Biochemist: What surface does this antibody Fv cover on its target, a GAF domain-containing protein from Saccharopolyspora?

The target is: MTTSRTSPAITRLSELLRRVPRADMAVLGTTAPVAAVLAHTDERARALEAEQLLLGRGPSVEVAASQRAVLADLHEIRTYWTDFARRARELRLHSLLIVPLEPAFPSGALSLYAHRSRAFDEADEDVVRRNLHALARR

The starting design is: VH: QVQLVQSGAEVKKPGASVKVSCKAFGYDFTDYAIHWVRQAPGQGLEWVGWIKPFLGLTNYAQKFQGRVTMTRDTSISTAYMELSRLRSDDTAVYYCARGVGDNDPLDIWGQGTMVTVSS VL: DIQMTQSPSSVSASVGDRVTIACRASESIKSKLNWYQQRPGKAPQLLIYAANKLQSGVPSRFSGSGSGTDFTLTINSLQPEDFATYYCQQSKGLTVTFGGGTKLEIK

Co-folded model of the target and the binder:
């Protein structure tokens, strides 16, 4: 009885990832009403999100709470989120772009990661923001 | 010689605003969060919020949401806390403190700034 | 928010005594608890972080223990400079909360 059909959320996330070619992986998470990973393209991104949700701290949790995006390299923010930074370094992830999902997913965030430093810029953030509604409505 | 130096005492009337400064010395200001904690006379410690100076990202205690604004000027390694619509029960010493990693600890504290609100 | 309850609110003790101060969280905070000392008229100072790790420069007569919801600060062989107010503080989640404080007074 196992369906081979990928969930709509995973399909939409994969389509968005293709629009940001410098991103290596993506994950959707929410802190409310129950903390959960909603979709991911890679187990490494899922693990980073799950660990933040378990701790109740980290860049994706804080983006969801503040409704402000984070665009940074790991070395620029490592002392803010030491557990996250240590884990991300172990996974060789060096750039992050994290965007709030309001209003489509209250308390939600989309996180993009890349292996190389300086992978993302404001143009990538604009691409992501223009496509957020597709993640929520489908 | 890591230290945080705060602006001097303030006396304000109800309804006014106050802006307290916190200047960092001896470390890279953008590497650590700055928390604000207050203490009313004879009372315990109350967390007001934090700012992460590199990003400008903030988080405020619910009690202060809508009345507090935390900012920074990275060119002079200085954090600010502005509290508006002051009431007499805002009378307190306001501390800034450096947060290390997730959820603190708060390892370096400023000397405190007394804010007195009296009619 | 996570509530932090300290007990006792005050304690009287003599130089040389052993004192234990308790802190309880309203939900598990694992080991995300810090202890601070505040002498009269001074800013708080960090004593212990991550429940049981001594901050640099803190005398070994201070120790912390506990995990989950129940934590203790122990001061062995009190010295005159140890008469102060002590606060616990949770470091889990996005917000910070302090315990109500424990005032340690000379008997």
């Amino acid at each position: 009885m196992t369906t081979s059909r990928t969930s709509p959320a995973i399909t939409r996330l994969s389509e968005l990832l293709r629009r940001v070619p410098r991103a290596d992986m993506a994950v959707l998470g929410t802190t409310a009403p129950v903390a959960a990973v909603l979709a991911h393209t890679d187990e490494r991104a899922r693990a980073l999100e799950a660990e933040q949700l378990l701790l109740g701290r980290g860049p994706s949790v804080e983006v969801a709470a503040s409704q402000r995006a984070v665009l940074a390299d790991l070395h620029e923010i490592r002392t803010y989120w030491t557990d996250f930074a240590r884990r991300a370094r172990e996974l060789r992830l060096h750039s992050l772009l994290i965007v709030p999902l309001e209003p489509a997913f209250p308390s939600g965030a989309l996180s993009l990661y890349a292996h190389r430093s300086r992978a993302f810029d404001e143009a990538d953030e604009d691409v992501v923001r223009r496509n957020l509604h597709a993640l929520a409505r489908r | 010689q890591v230290q945080l130096v705060q602006s001097g005492a303030e006396v304000k009337k109800p309804g006014a605003s106050v802006k307290v400064s916190c200047k960092a010395f001896g470390y890279d200001f953008t590497d650590y969060a700055i928390h604000w904690v207050r203490q009313a006379p004879g009372q315990g410690l109350e967390w007001v919020g934090w700012i992460k100076p590199f990003l400008g990202l903030t988080n405020y205690a619910q009690k202060f949401q809508g009345r507090v604004t935390m900012t920074r000027d990275t060119s002079i390694s200085t954090a600010y806390m502005e509290l508006s619509r002051l009431r007499s029960d805002d009378t307190a010493v306001y501390y800034c403190a450096r947060g290390v990693g997730d959820n603190d600890p708060l390892d370096i504290w400023g000397q405190g700034t007394m804010v007195t609100v009296s009619s | 928010d996570i509530q932090m309850t300290q007990s006792p609110s005050s304690v009287s003790a003599s130089v040389g005594d052993r004192v234990t101060i308790a802190c309880r969280a309203s939900e598990s905070i694992k080991s995300k608890l810090n202890w601070y000392q505040q002498r009269p008229g001074k800013a708080p100072q960090l004593l212990i972080y991550a429940a049981n790790k001594l901050q640099s420069g803190v005398p070994s007569r201070f120790s912390g223990s506990g995990s989950g919801t129940d934590f203790t600060l122990t001061i062995n062989s009190l010295q005159p400079e140890d008469f102060a107010t002590y606060y616990c503080q949770q470091s889990k989640g996005l917000t910070v909360t302090f315990g109500g404080g424990t005032k340690l007074e000379i008997k």

Structural biologist: It covers helices, a strand and adjoining loops, where hydrophobic residues lie among charged ones. All structures and binding outcomes here are computed, not measured. Numbering runs sequentially along each chain, and residues without a VH or VL label are the target's.

Biochemist: With the starting design as the template, what does VL Leu94Trp do?

Structural biologist: VL Leu94, in CDR-L3, rests against Val61 and Glu62. Predicted affinity decreases sharply. No reliable pose emerges, so I can only suggest that tryptophan is too bulky here.

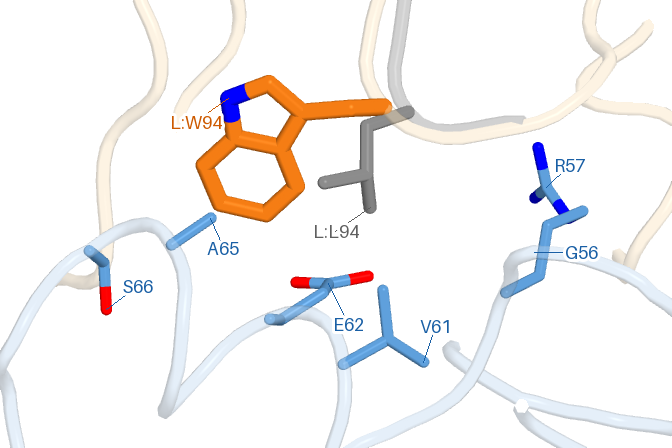
VL Leu94Trp near Val61 and Glu62, with the old side chain gray, the new one orange and target residues blue. Each close-up shows one of several predicted models, with close polar atoms joined by dashes; some don't hold up in repeat predictions, and the text doesn't count them.

Biochemist: What about VH Leu55Phe?

Structural biologist: This CDR-H2 leucine touches Val70. The change is predicted to improve binding greatly, and the candidate becomes the template. Phenylalanine keeps Val70, reaches Ala72, Ile77, Tyr80 and Trp81, and hydrogen-bonds to Arg68 through its backbone. The ring probably fills a hydrophobic hollow that leucine only partly occupies.

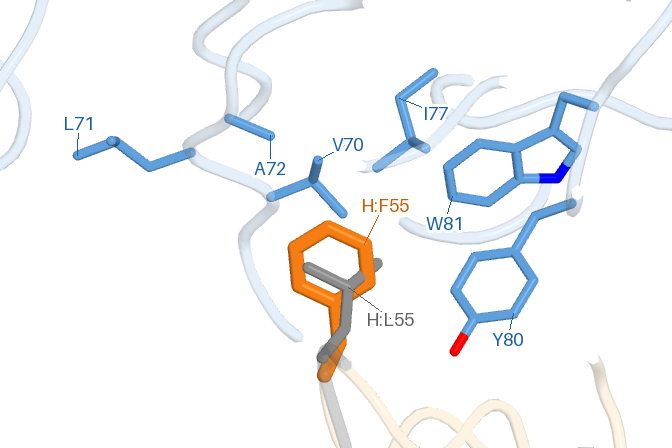
VH Leu55Phe with Val70, Ala72, Ile77, Tyr80 and Trp81.

Biochemist: And VH Lys52Leu together with VH Phe54Leu?

Structural biologist: Both lie in CDR-H2. The lysine forms a salt bridge with Glu62 and lies against Tyr80 and Trp81, while the phenylalanine contacts Glu76 and Tyr80. Predicted affinity is essentially unchanged, so the template stays. The leucines retain the contacts with the aromatic residues but lose Glu62 and Glu76. The changes may offset each other.

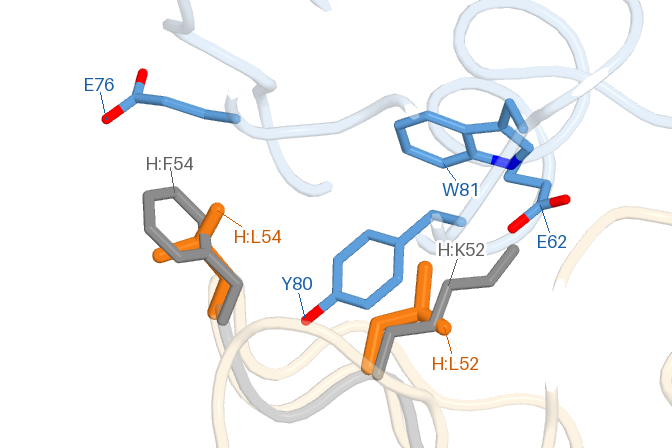
VH Lys52Leu and VH Phe54Leu with Glu62, Glu76, Tyr80 and Trp81.

Biochemist: How does VH Pro105Asp fare?

Structural biologist: This CDR-H3 proline has no lasting contact with the target. The candidate outperforms the template in silico and replaces it. Aspartate makes no stable contact either, and VH Asp102 loses a hydrogen bond to Thr82, so the contacts don't explain the gain.

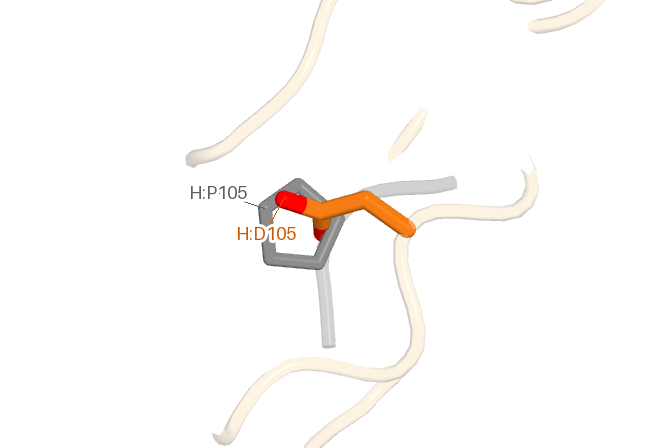
VH Pro105Asp, with no target residue near enough to draw.

Biochemist: What happens with VH Lys52Leu alone?

Structural biologist: The lysine pairs with Glu62 and touches Tyr80 and Trp81, close to the similarly charged Arg57. The change is predicted to impair binding. Leucine keeps Tyr80 and Trp81, and VH Asn59 gains a hydrogen bond to Glu62, but that apparently cannot replace the salt bridge. VH Leu57 also loses Ser66 and Val70.

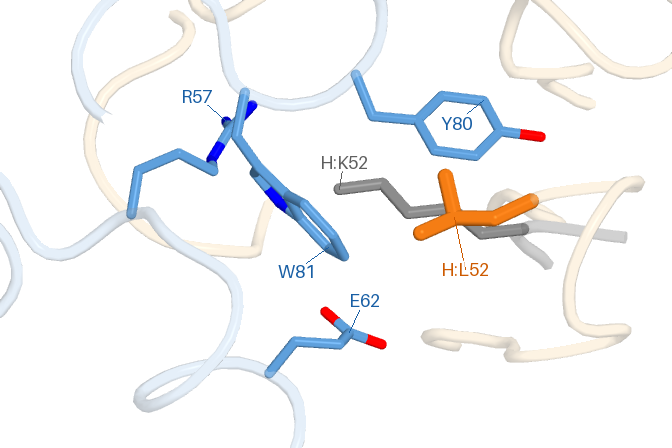
VH Lys52Leu with Arg57, Glu62, Tyr80 and Trp81.

Biochemist: How about VH Asp104Asn with VL Leu94Phe?

Structural biologist: VH Asp104, in CDR-H3, forms a salt bridge with Arg57, and VL Leu94 touches Arg57, Val61 and Glu62. This candidate is less likely to bind, by the model. Asparagine holds no steady contact, and phenylalanine trades Arg57 for Ala65. A looser hold on Arg57 is a plausible cause, though neither change is isolated.

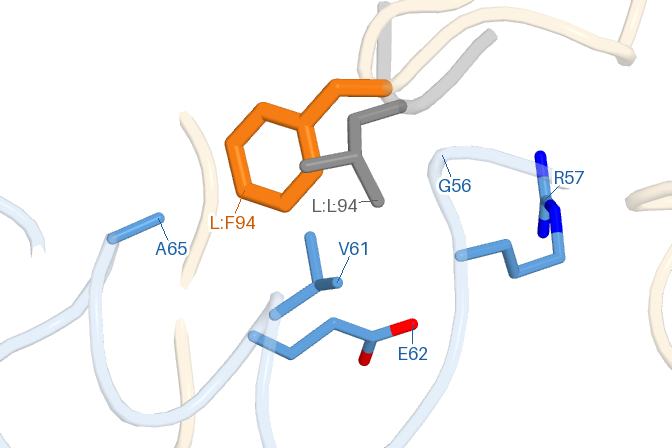
VL Leu94Phe with Arg57, Val61, Glu62 and Ala65.

Biochemist: What does VH Leu57Glu do?

Structural biologist: That CDR-H2 leucine nestles against Ser66, Arg68, Val70 and Trp81. The change is predicted to diminish binding severely. The model finds no dependable pose, but a charge beside Val70 and Trp81 is probably costly to bury.

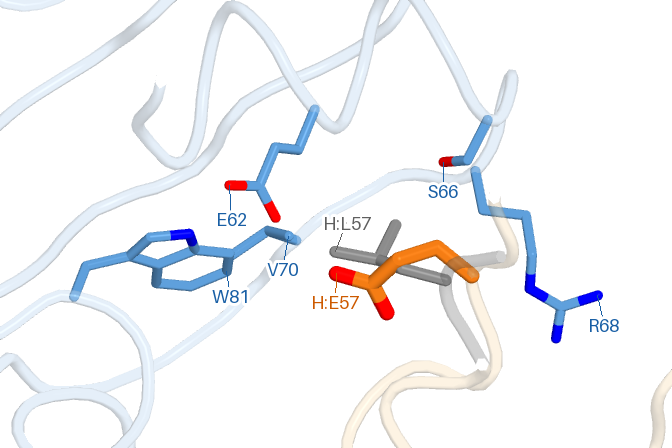
VH Leu57Glu laid onto the template's pose, with Ser66, Arg68, Val70 and Trp81.

Biochemist: And VH Lys52Val?

Structural biologist: The lysine spans Glu62, Tyr80 and Trp81. With valine, predicted affinity decreases steeply, and the pose is uncertain. Valine cannot form the salt bridge and may also be too short for the packing that leucine preserves.

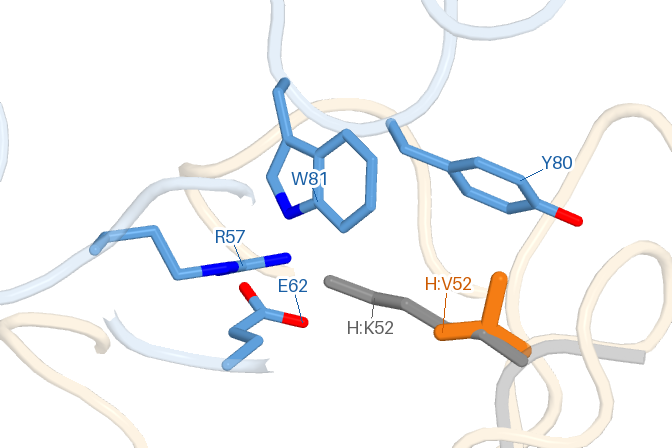
VH Lys52Val with Arg57, Glu62, Tyr80 and Trp81.

Biochemist: What about VH Thr30Arg plus VH Asp31Phe?

Structural biologist: These CDR-H1 residues hydrogen-bond through their backbones to Tyr80 and Thr79, respectively. The candidate underperforms badly in silico. Arginine only grazes Tyr80, phenylalanine settles against Ile77 and Tyr80, and both hydrogen bonds disappear. The larger side chains may displace the loop, but their effects can't be separated.

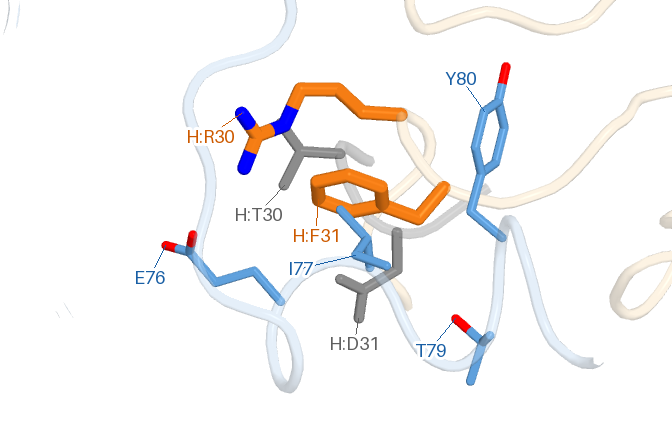
VH Thr30Arg and VH Asp31Phe with Ile77, Thr79 and Tyr80.

Biochemist: How do VH Asp31Glu and VH Phe54Leu fare together?

Structural biologist: The aspartate's backbone bonds to Thr79, while the phenylalanine touches Glu76 and Tyr80, with a backbone bond to the latter. The pair is predicted to boost binding and joins the template. Both new residues keep those contacts, and VH Leu57 gains one with Glu62. The fit may be subtly better, though this candidate alone can't say which change matters.

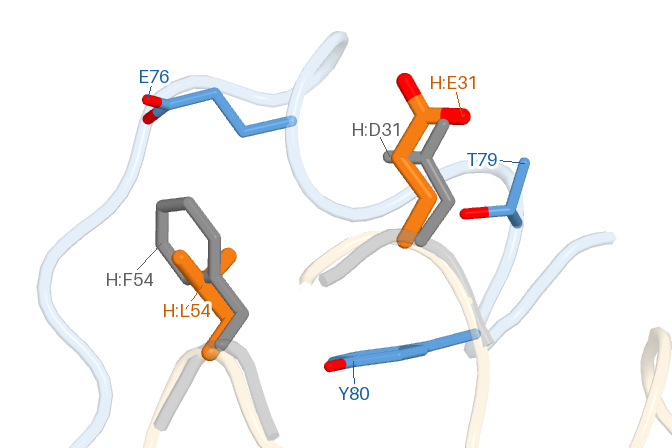
VH Asp31Glu and VH Phe54Leu with Glu76, Thr79 and Tyr80.

Biochemist: And VH Leu54Val with VH Gly101His?

Structural biologist: The leucine contacts Glu76 and Tyr80, and the CDR-H3 glycine brushes Arg57, Thr79, Tyr80 and Thr82. By the model, this candidate is far less likely to bind. Valine loses Glu76, histidine finds no stable partner, and VH Asp102 loses its bond to the Asp83 backbone. Shorter reach, a disturbed CDR-H3, or both could be responsible.

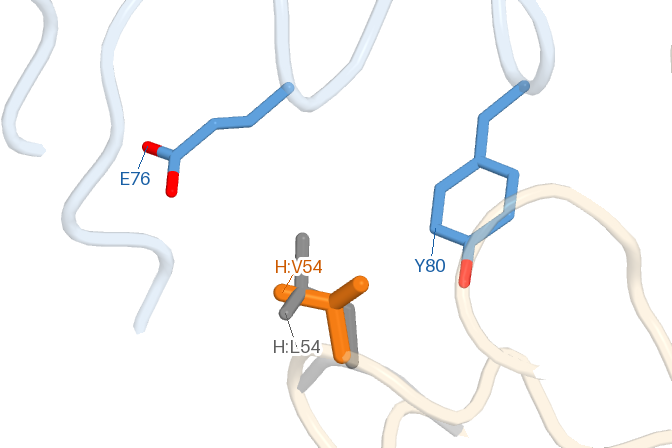
VH Leu54Val with Glu76 and Tyr80.

Biochemist: What happens with VH Lys52Tyr?

Structural biologist: The template's lysine still engages Glu62, Tyr80 and Trp81. The change is predicted to impair binding greatly. Tyrosine touches all of them and hydrogen-bonds to Arg57 and Glu62, which suggests that neutral hydrogen bonds are a poor substitute for the charge pair.

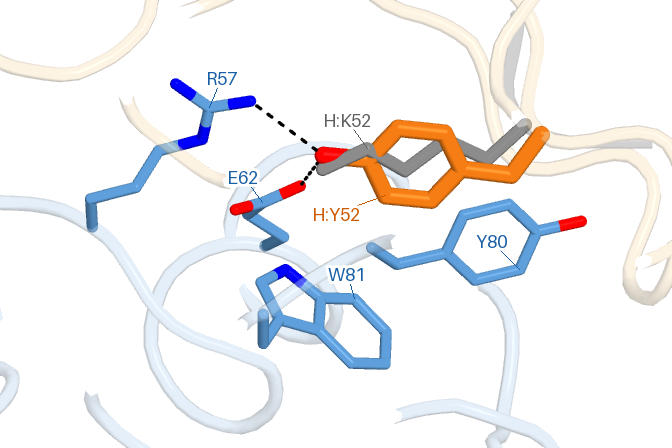
VH Lys52Tyr with Arg57, Glu62, Tyr80 and Trp81.

Biochemist: What about the reversal VH Glu31Asp?

Structural biologist: The glutamate bonds to Thr79 through its backbone. The candidate performs about equally in silico, so the template keeps glutamate. Aspartate makes the same bond, although VH Leu57 loses Glu62 and Val63. This points to VH Phe54Leu as the likelier source of that pair's earlier gain.

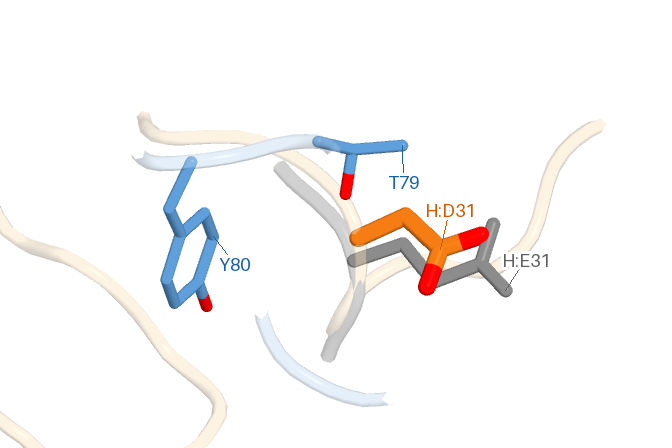
VH Glu31Asp with Thr79 and Tyr80.

Biochemist: And VH Lys52Tyr combined with VH Leu54Lys?

Structural biologist: The lysine pairs with Glu62 beside Tyr80 and Trp81, and the leucine lies against Glu76 and Tyr80. Predicted affinity decreases. Tyrosine keeps only Tyr80 and Trp81, the new lysine bonds to the Glu76 backbone, and the CDR-H1 backbone bonds vanish. Losing the salt bridge and some Tyr80 packing probably hurts, but the contacts don't explain why the drop is smaller than with tyrosine alone.

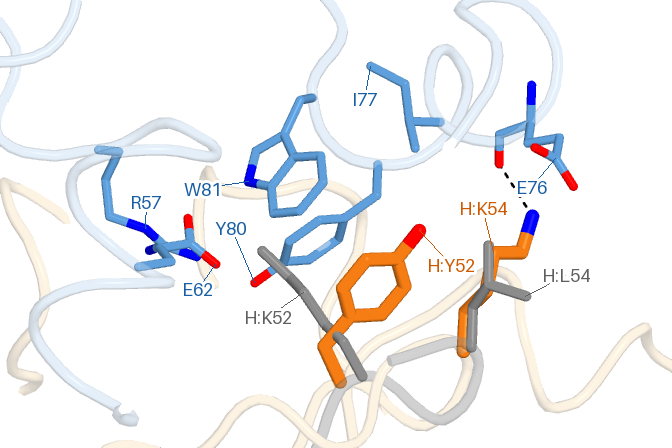
VH Lys52Tyr and VH Leu54Lys with Glu62, Glu76, Tyr80 and Trp81.

Biochemist: Which design is best overall?

Structural biologist: The template carrying VH Asp31Glu, VH Phe54Leu, VH Leu55Phe and VH Pro105Asp. It far outperforms the start in silico, with a confidently predicted interface.

Its sequence is: VH: QVQLVQSGAEVKKPGASVKVSCKAFGYDFTEYAIHWVRQAPGQGLEWVGWIKPLFGLTNYAQKFQGRVTMTRDTSISTAYMELSRLRSDDTAVYYCARGVGDNDDLDIWGQGTMVTVSS VL: DIQMTQSPSSVSASVGDRVTIACRASESIKSKLNWYQQRPGKAPQLLIYAANKLQSGVPSRFSGSGSGTDFTLTINSLQPEDFATYYCQQSKGLTVTFGGGTKLEIK

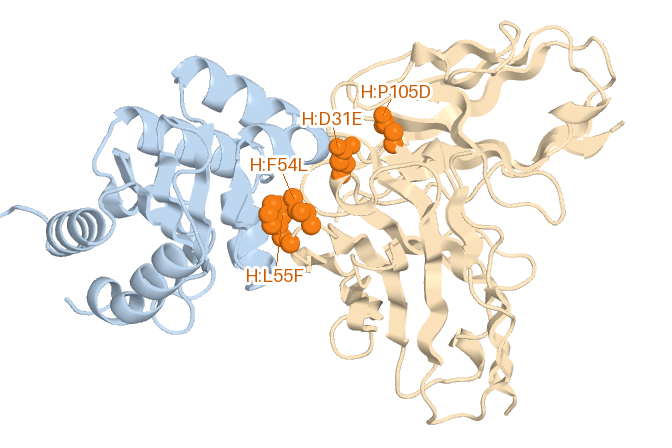
The final complex, with the target pale blue, the binder pale orange and side chains that differ from the start as orange spheres.

Biochemist: What does this target want from a binder?

Structural biologist: The predictions favor a hydrophobic CDR-H2 around Val70, Tyr80 and Trp81, with phenylalanine at VH 55 and leucines at VH 54 and VH 57. They also favor complementary charges, VH Lys52 for Glu62 and probably VH Asp104 for Arg57, plus leucine at VL 94 against Val61. Either acidic residue serves at VH 31, and aspartate is preferred to proline at VH 105 for unclear reasons. They argue against replacing VH Lys52, putting an acid at VH 57 or enlarging VL 94. Less certainly, since those changes come in pairs, they disfavor bulk at VH 30, VH 31 and VH 101.